The site on this target, a Halobacterial output domain-containing protein from Halobacteria, poses a mixed chemical problem. Its strands present aromatic and aliphatic side chains among charged ones, along with backbone groups available for hydrogen bonding, and loops border them. A nanobody has to cover the nonpolar surface while accommodating the polar groups around it. All structures and binding changes described here come from computational prediction, with no laboratory measurement.

Target sequence: MSTRIALDDWDRVVEELEAFGRGGEVTTDEDAVRLEFGNARVTVTRAGEVRTGMPLHDFEQTGEATLVLDHDAGELTVEGDDGEYTFRRPGG

Starting nanobody: EVQLQASGGGLVQAGGSLRLSCAASRSIANALGSGWYRQAPGKQRELVASITRDGAELYPDSVKGRFAISRDNAENTVYLQMNSLKPEDTAVYYCNTIPNPGEGFWGQGTQVTVSS

In silico complex, binder last:
Amino acid sequence: MSTRIALDDWDRVVEELEAFGRGGEVTTDEDAVRLEFGNARVTVTRAGEVRTGMPLHDFEQTGEATLVLDHDAGELTVEGDDGEYTFRRPGG
Amino acid sequence: EVQLQASGGGLVQAGGSLRLSCAASRSIANALGSGWYRQAPGKQRELVASITRDGAELYPDSVKGRFAISRDNAENTVYLQMNSLKPEDTAVYYCNTIPNPGEGFWGQGTQVTVSS
Repeated sequence: MSTRIALDDWDRVVEELEAFGRGGEVTTDEDAVRLEFGNARVTVTRAGEVRTGMPLHDFEQTGEATLVLDHDAGELTVEGDDGEYTFRRPGG
Repeated sequence: EVQLQASGGGLVQAGGSLRLSCAASRSIANALGSGWYRQAPGKQRELVASITRDGAELYPDSVKGRFAISRDNAENTVYLQMNSLKPEDTAVYYCNTIPNPGEGFWGQGTQVTVSS
């Protein structure tokens, strides 16, 4: 099951990302949610930035974006103006 | 000082599959991450898949659902399974591993050619 969330629905973004991030480390403050799975990181800010950071490659999206979460598959897709990227958490 | 040997490329018809292998000269089990990149003539090299030590994966939309990266630490090998290949996937594919921060090693490229 996939859940689609616009970034301006911040309460929902926080709820879904906290659920997605269980099994890793989740840090939530007023302006951002940060997920860490070992040395892989995902950051989503209230200002609309989505950043994925890994030792090999970083992706960054600013502006209008939609998050698509598939909690069963362990996938987070970022759909933005410049294209989309899919992050798959360890362990599915 | 890690040597990487990429193999498995070739000529394949659209819709077909290939599996690329990247064999490392020493253990990559503790490397921070590994990945596959591709470069078509006249274009910049682009990431097609990466995997971290802990198993997180990252894919651009252009290959999502069609390519899968995996790692076999016992064989010191990283794989790229490529399914539903398209002519746009034609490129030289390179593997890369980062044992430590700021230190990356690249394999020789392997040519993938997808005909319509």

Residues are numbered sequentially along each chain, not by an antibody convention. Residues marked "target" belong to the target, and all others to the nanobody. Each variant is built from and compared with the incumbent, the best design so far.

In the starting model, the backbones of Glu57, Tyr59 and Asp61 hydrogen-bond to those of target Arg88, Thr86 and Glu84. Leu58 rests against target Met54, Phe59 and Phe87, while Leu32 and Ile98 meet target Pro55 and Leu56, respectively.

## Variant 1: position 35

Gly35→Phe makes the modelled interaction much weaker. This CDR1 glycine only grazes target Leu56, and with phenylalanine no reliable complex is predicted. There is probably too little room for a ring.

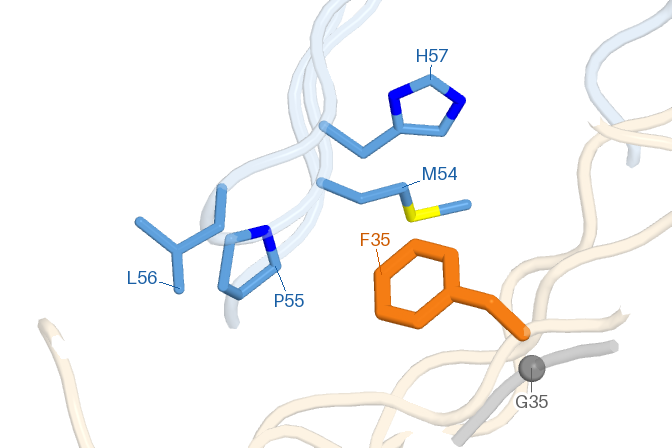
Gly35→Phe near target Met54, Pro55, Leu56 and His57, with the old residue in gray, the new in orange and the target in blue. Only one of the repeated predictions is pictured each time, with dashes for its possible hydrogen bonds; a bond that most other predictions lack is treated as absent in the text.

## Variant 2: position 54

With Asp54→Ile in CDR2, the predicted interaction weakens. Aspartate lies just within reach of target Phe37, Gly38, Asn39 and Pro90. Isoleucine settles against target Phe37 and Pro90, but the added nonpolar contact apparently does not compensate for losing a polar group beside the loop.

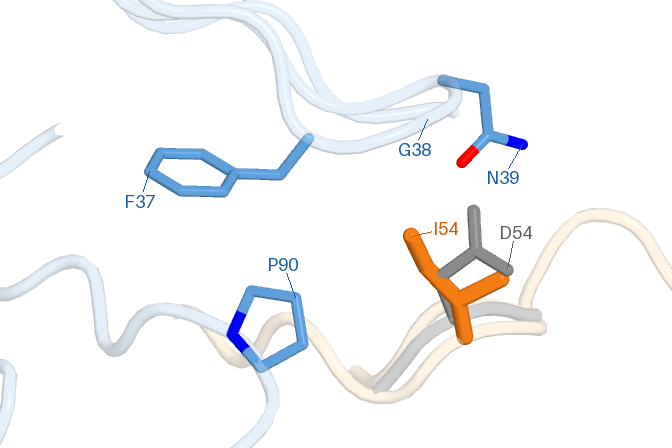
Asp54→Ile beside target Phe37, Gly38, Asn39 and Pro90.

## Variant 3: positions 101 and 102

Pro101→Arg + Gly102→Asp strengthens the modelled interaction, and this variant becomes the incumbent. Neither original CDR3 residue touches the target consistently. Asp102 does not either, and Arg101 sits near the like-charged target Arg41, so their contacts do not explain the gain. Elsewhere, Leu58 gains contact with target Thr52 and Asp58, and Pro60 with target Phe59. The pose may shift favorably, but neither swap can be credited alone.

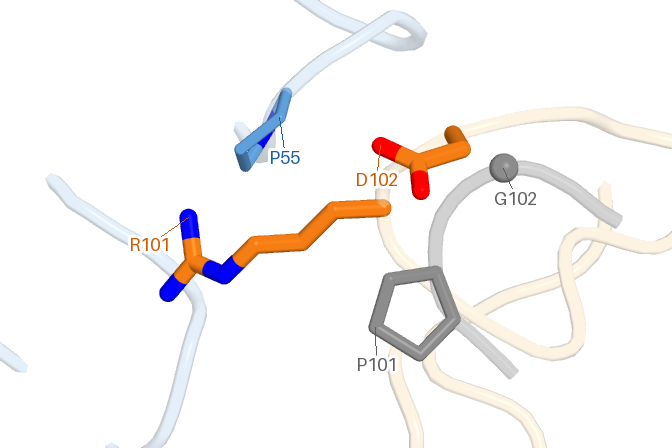
Pro101→Arg + Gly102→Asp, shown with target Pro55.

## Variant 4: position 58

Leu58→Lys sharply weakens the predicted interaction. In the incumbent, this CDR2 leucine contacts target Thr52, Asp58, Phe59, Tyr85 and Phe87. Lysine yields no dependable pose, plausibly because it brings a charge into a largely nonpolar patch.

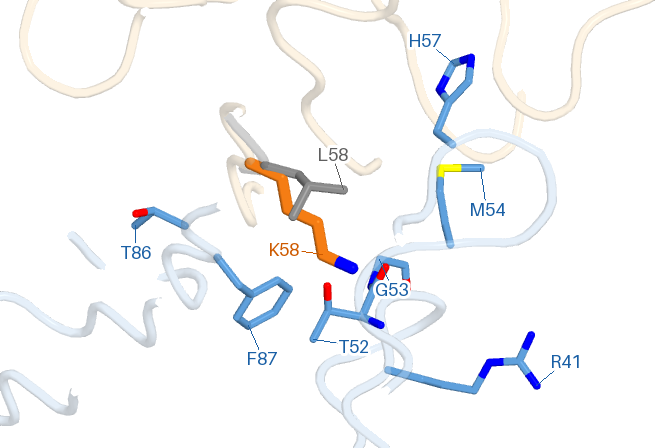
Leu58→Lys laid onto the earlier design's pose, near target Thr52, Met54, His57 and Phe87.

## Variant 5: positions 58 and 96

The modelled interaction is far weaker with Leu58→Tyr + Asn96→Leu. The pair enlarges the side chain facing the target's aromatic patch and removes the group through which Asn96, in CDR3, hydrogen-bonds to target His57. No convincing complex emerges, and either swap could be responsible.

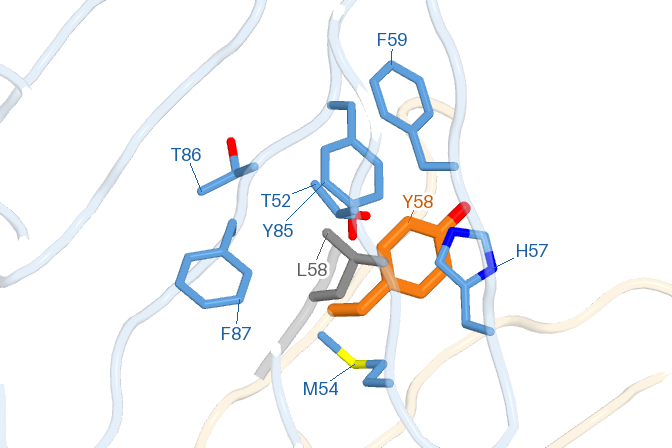
Leu58→Tyr among target Met54, His57, Phe59, Tyr85 and Phe87.

## Variant 6: positions 56 and 98

Ala56→Phe + Ile98→Trp greatly weakens the computed interaction. Ala56 in CDR2 fits against target Phe87 and Pro90, and Ile98 in CDR3 against target Leu56 and His57. With both enlarged, the nanobody has no reliable placement. Crowding is likely, at one position or both.

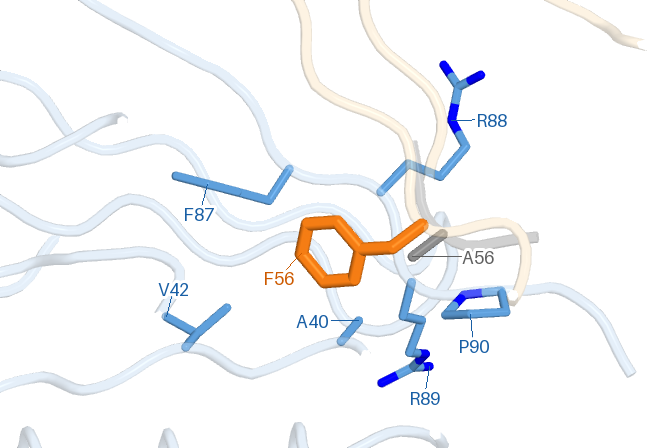
Ala56→Phe near target Ala40, Phe87, Arg88 and Pro90.

## Variant 7: position 98

Ile98→Leu leaves the modelled interaction essentially unchanged, and the incumbent stays. Leucine keeps the contact with target Leu56 but not His57, and Thr52 loses contact with target Ala40. An aliphatic side chain of the same size seems to serve about equally well.

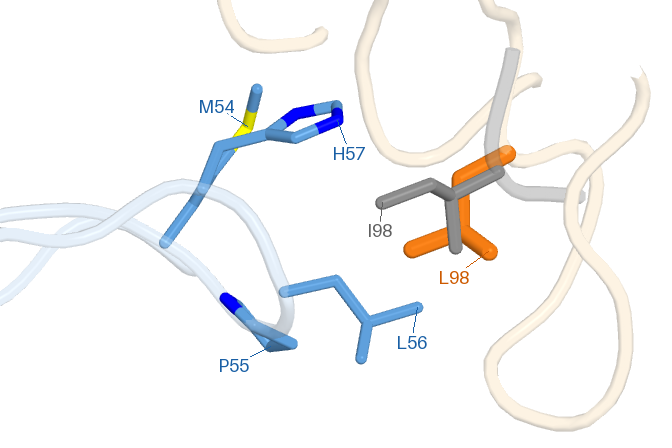
Ile98→Leu beside target Met54, Pro55, Leu56 and His57.

## Variant 8: positions 33 and 35

Gly33→Arg + Gly35→Leu gives a much weaker predicted interaction. Both CDR1 glycines skim target His57, and Gly33 also approaches target Met54. The variant cannot be placed with confidence. As with Phe35, limited room is a plausible cause, although the two swaps are not separated.

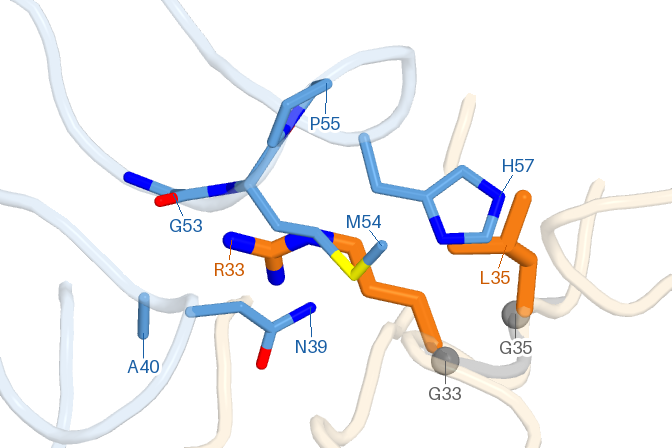
Gly33→Arg + Gly35→Leu laid onto the earlier design's pose, near target Asn39, Met54, Pro55 and His57.

## Variant 9: position 58

After Leu58→Phe, the modelled interaction is substantially weaker. The ring contacts target Met54, His57 and Tyr85 but gives up leucine's contacts with target Thr52, Asp58, Phe59 and Phe87. Framework residues Leu47 and Pro60 also lose target Phe59, though Asp54 gains a hydrogen bond to the backbone of target Asn39. Hydrophobicity alone appears insufficient: the ring's shape seems to disturb the surrounding fit.

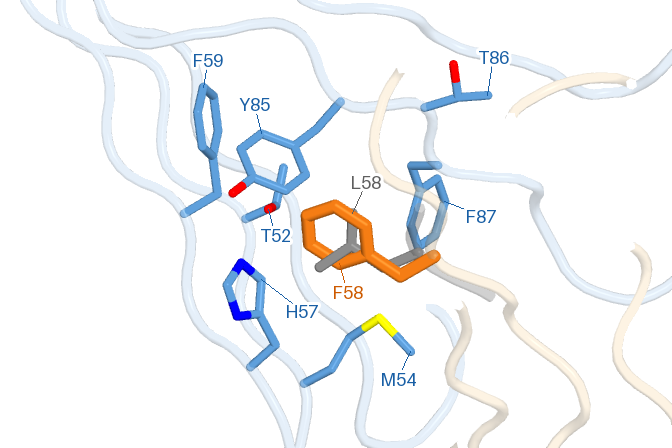
Leu58→Phe among target Met54, His57, Phe59, Tyr85 and Phe87.

## Variant 10: position 54

Asp54→Glu makes the predicted interaction stronger and is carried forward. Where aspartate only brushes the loop, glutamate lies against target Gly38 and Asn39 and hydrogen-bonds to both the backbone and side chain of the latter. One extra methylene probably brings the carboxylate within reach, outweighing changes that include the loss of Leu32's backbone hydrogen bond to the same asparagine.

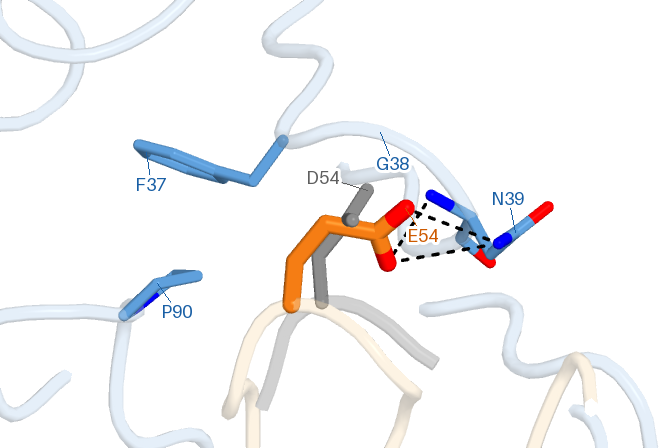
Asp54→Glu beside target Phe37, Gly38, Asn39 and Pro90.

## Variant 11: position 58

Leu58→Ser weakens the modelled interaction severely. Leucine now contacts target Met54, Phe59, Tyr85 and Phe87. Serine keeps target Met54 and Tyr85 and hydrogen-bonds to target His57, but loses both phenylalanines. The new bond seems a poor exchange for that nonpolar packing.

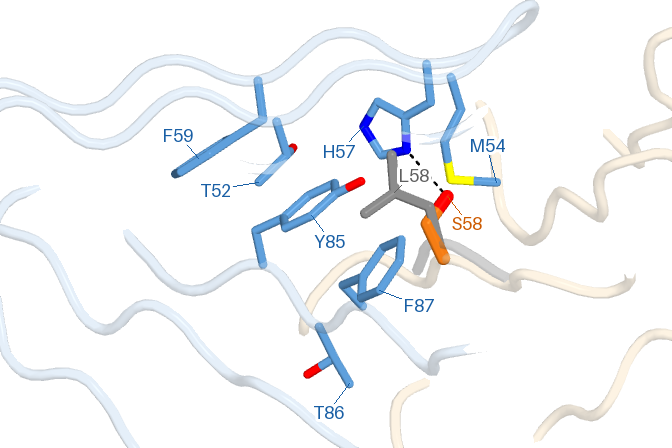
Leu58→Ser among target Met54, His57, Phe59, Tyr85 and Phe87.

## Variant 12: position 52

The computed interaction gets weaker with Thr52→Glu in CDR2. Threonine rests against target Asn39, Met54 and Pro55. Glutamate retains target Met54 and hydrogen-bonds to target Asn39, while Glu54 loses its own bonds to that residue. The two carboxylates appear to compete for one partner.

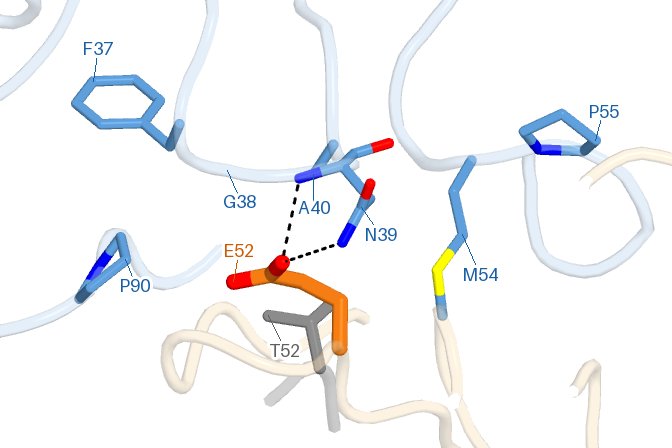
Thr52→Glu near target Asn39, Ala40, Met54 and Pro55.

## Variant 13: position 58

Leu58→Tyr, this time alone, leaves the modelled interaction far weaker. Leucine's fit against target Met54 and the aromatic patch gives way to an uncertain pose. Tyrosine is thus disruptive without the Asn96 swap, probably for reasons of shape shared with phenylalanine.

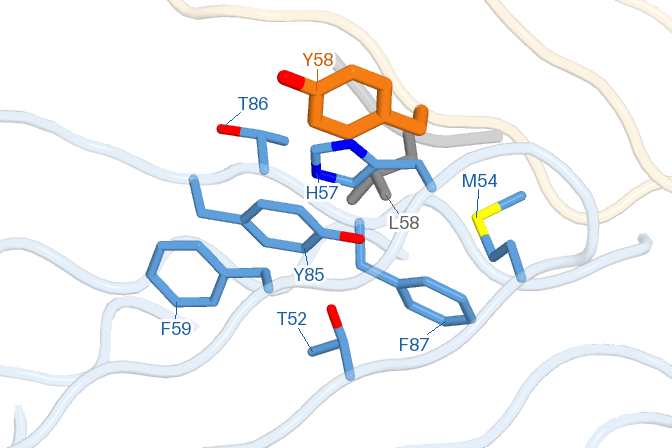
Leu58→Tyr with target Thr52, Met54, Phe59, Tyr85 and Phe87.

## Variant 14: position 57

Glu57→Gln in CDR2 has no appreciable effect on the predicted interaction and is not retained. Glutamine loses the salt bridge to target Arg88 but preserves the packing and the backbone hydrogen bond with it. The charge pair therefore seems to contribute little.

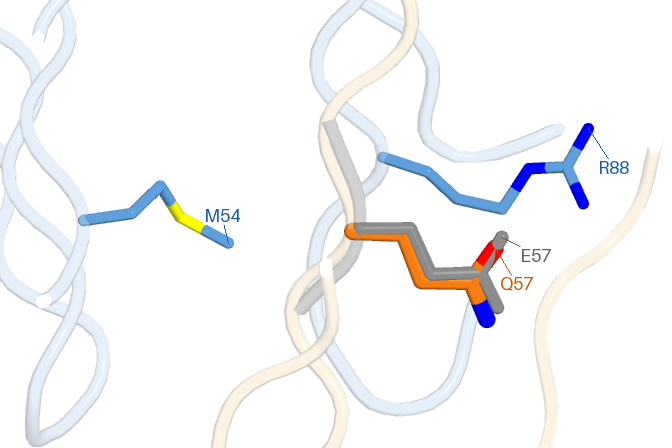
Glu57→Gln with target Met54 and Arg88.

## Variant 15: position 58

With Leu58→His, the modelled interaction weakens greatly. No trustworthy pose replaces the one in which leucine meets target Met54, Phe59, Tyr85 and Phe87. Histidine is both flat and polar, and either property could be unsuitable here.

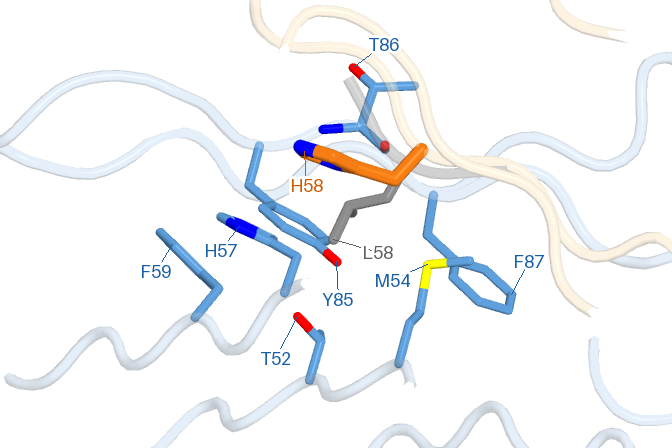
Leu58→His among target Met54, His57, Phe59, Tyr85 and Phe87.

## Variant 16: position 98

Ile98→Ala strengthens the predicted interaction, giving a new incumbent. Isoleucine contacts target Pro55 and Leu56, and alanine only the latter. However, Ser50 now meets target Met54, Thr52 meets target Ala40, and Arg101 hydrogen-bonds to the backbone of target Asn39, although Leu58 loses target Phe87. Less bulk may let the neighboring loops settle closer.

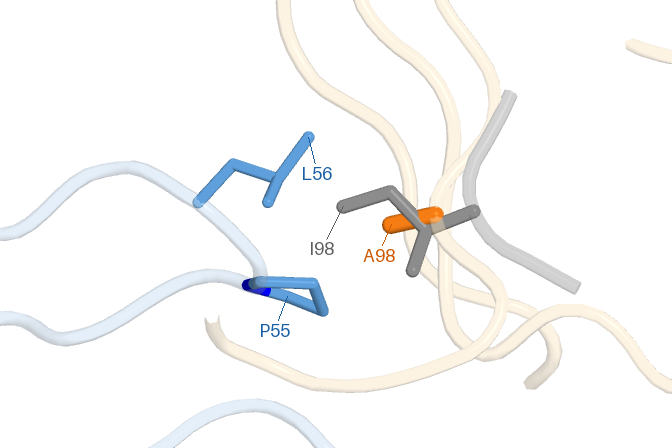
Ile98→Ala beside target Pro55 and Leu56.

## Variant 17: position 58

The modelled interaction holds steady with Leu58→Ile, so leucine stays. Both side chains contact target Thr52, Met54, Phe59 and Tyr85. The patch seems to accept either branching pattern in an aliphatic residue of this size.

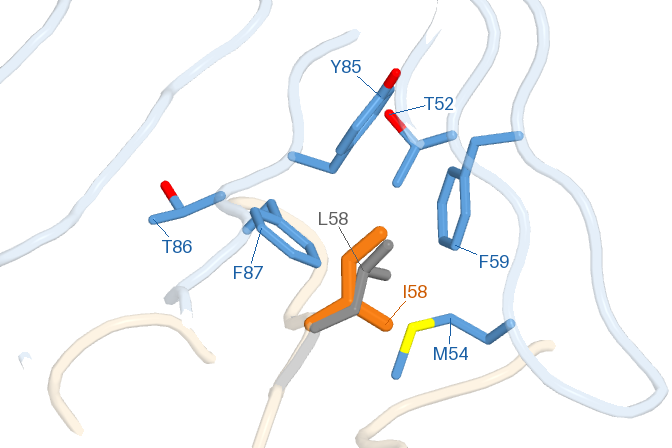
Leu58→Ile among target Thr52, Met54, Phe59 and Tyr85.

## Variant 18: position 54

Glu54→Gly makes the computed interaction much weaker. The packing on target Gly38 and Asn39 and the hydrogen bonds to the asparagine disappear, leaving a marginal contact with target Pro90. Ser50 and Thr52 also lose target Met54 and Pro55, respectively. This supports a role for glutamate in anchoring the loop.

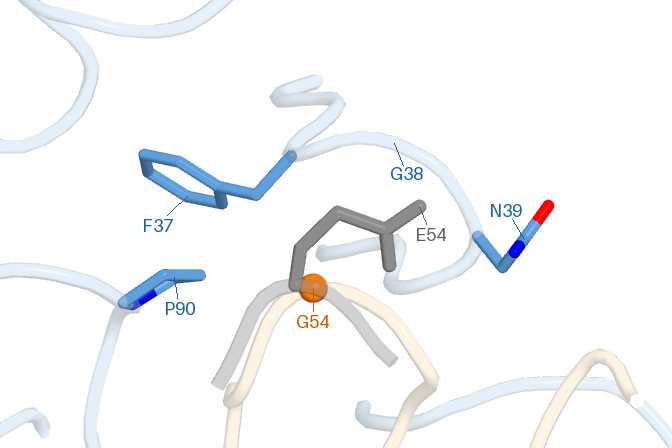
Glu54→Gly beside target Phe37, Gly38, Asn39 and Pro90.

## Variant 19: position 98

Ala98→Phe produces a far weaker modelled interaction. The ring adds target Pro55 to alanine's contact with target Leu56, but Ser50 loses target Met54 and framework Lys64 loses its salt bridge to target Glu75. Despite some contacts gained elsewhere, the bulk probably displaces the nanobody from its better fit.

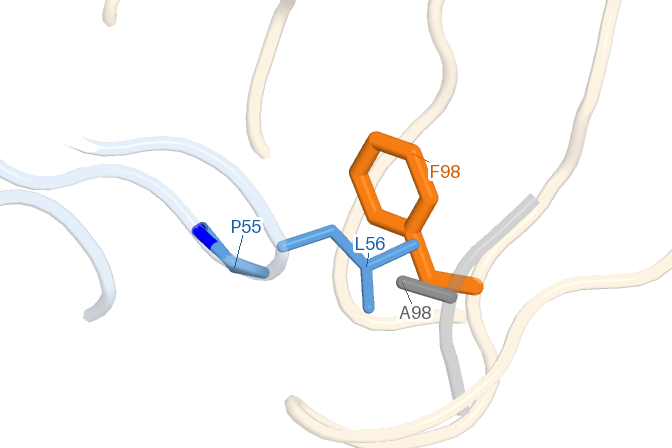
Ala98→Phe beside target Pro55 and Leu56.

## The resulting design

The best design is variant 16, which carries Asp54→Glu + Ile98→Ala + Pro101→Arg + Gly102→Asp. Its modelled interaction is much stronger than that of the starting nanobody, and its interface is predicted with confidence.

Final nanobody: EVQLQASGGGLVQAGGSLRLSCAASRSIANALGSGWYRQAPGKQRELVASITREGAELYPDSVKGRFAISRDNAENTVYLQMNSLKPEDTAVYYCNTAPNRDEGFWGQGTQVTVSS

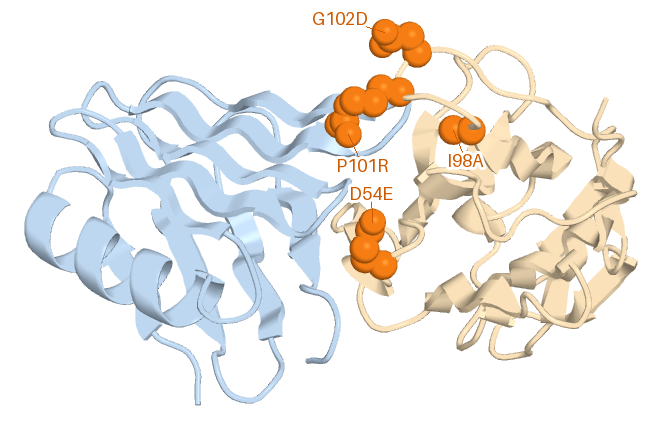
The whole final complex, with the target in pale blue, the nanobody in pale orange and side chains that differ from the start as orange spheres.

## What the predictions favor

The modelled interface rests on backbone pairing of Glu57, Tyr59 and Asp61 with the target strand from Glu84 to Arg88, and the charge at position 57 appears dispensable. Beside it, the predictions favor leucine or isoleucine at position 58, against target Met54, Phe59 and Tyr85. The aromatic, charged and small polar replacements tried there all fare much worse.

At target Asn39, the predictions favor a polar side chain long enough to hydrogen-bond, supplied by Glu54, with threonine at position 52 instead of a competing carboxylate. Facing target Leu56, position 98 does best with alanine, accepts leucine or isoleucine, and is poorly served by phenylalanine. Arg101 and Asp102 are supported only as a pair.

Bulk at position 35 is best avoided. Gly33, Ala56 and Asn96 are prudent to keep, although each was changed only alongside another swap. Throughout, the predictions favor side chains that preserve their neighbors' fit over those that add a contact at its expense.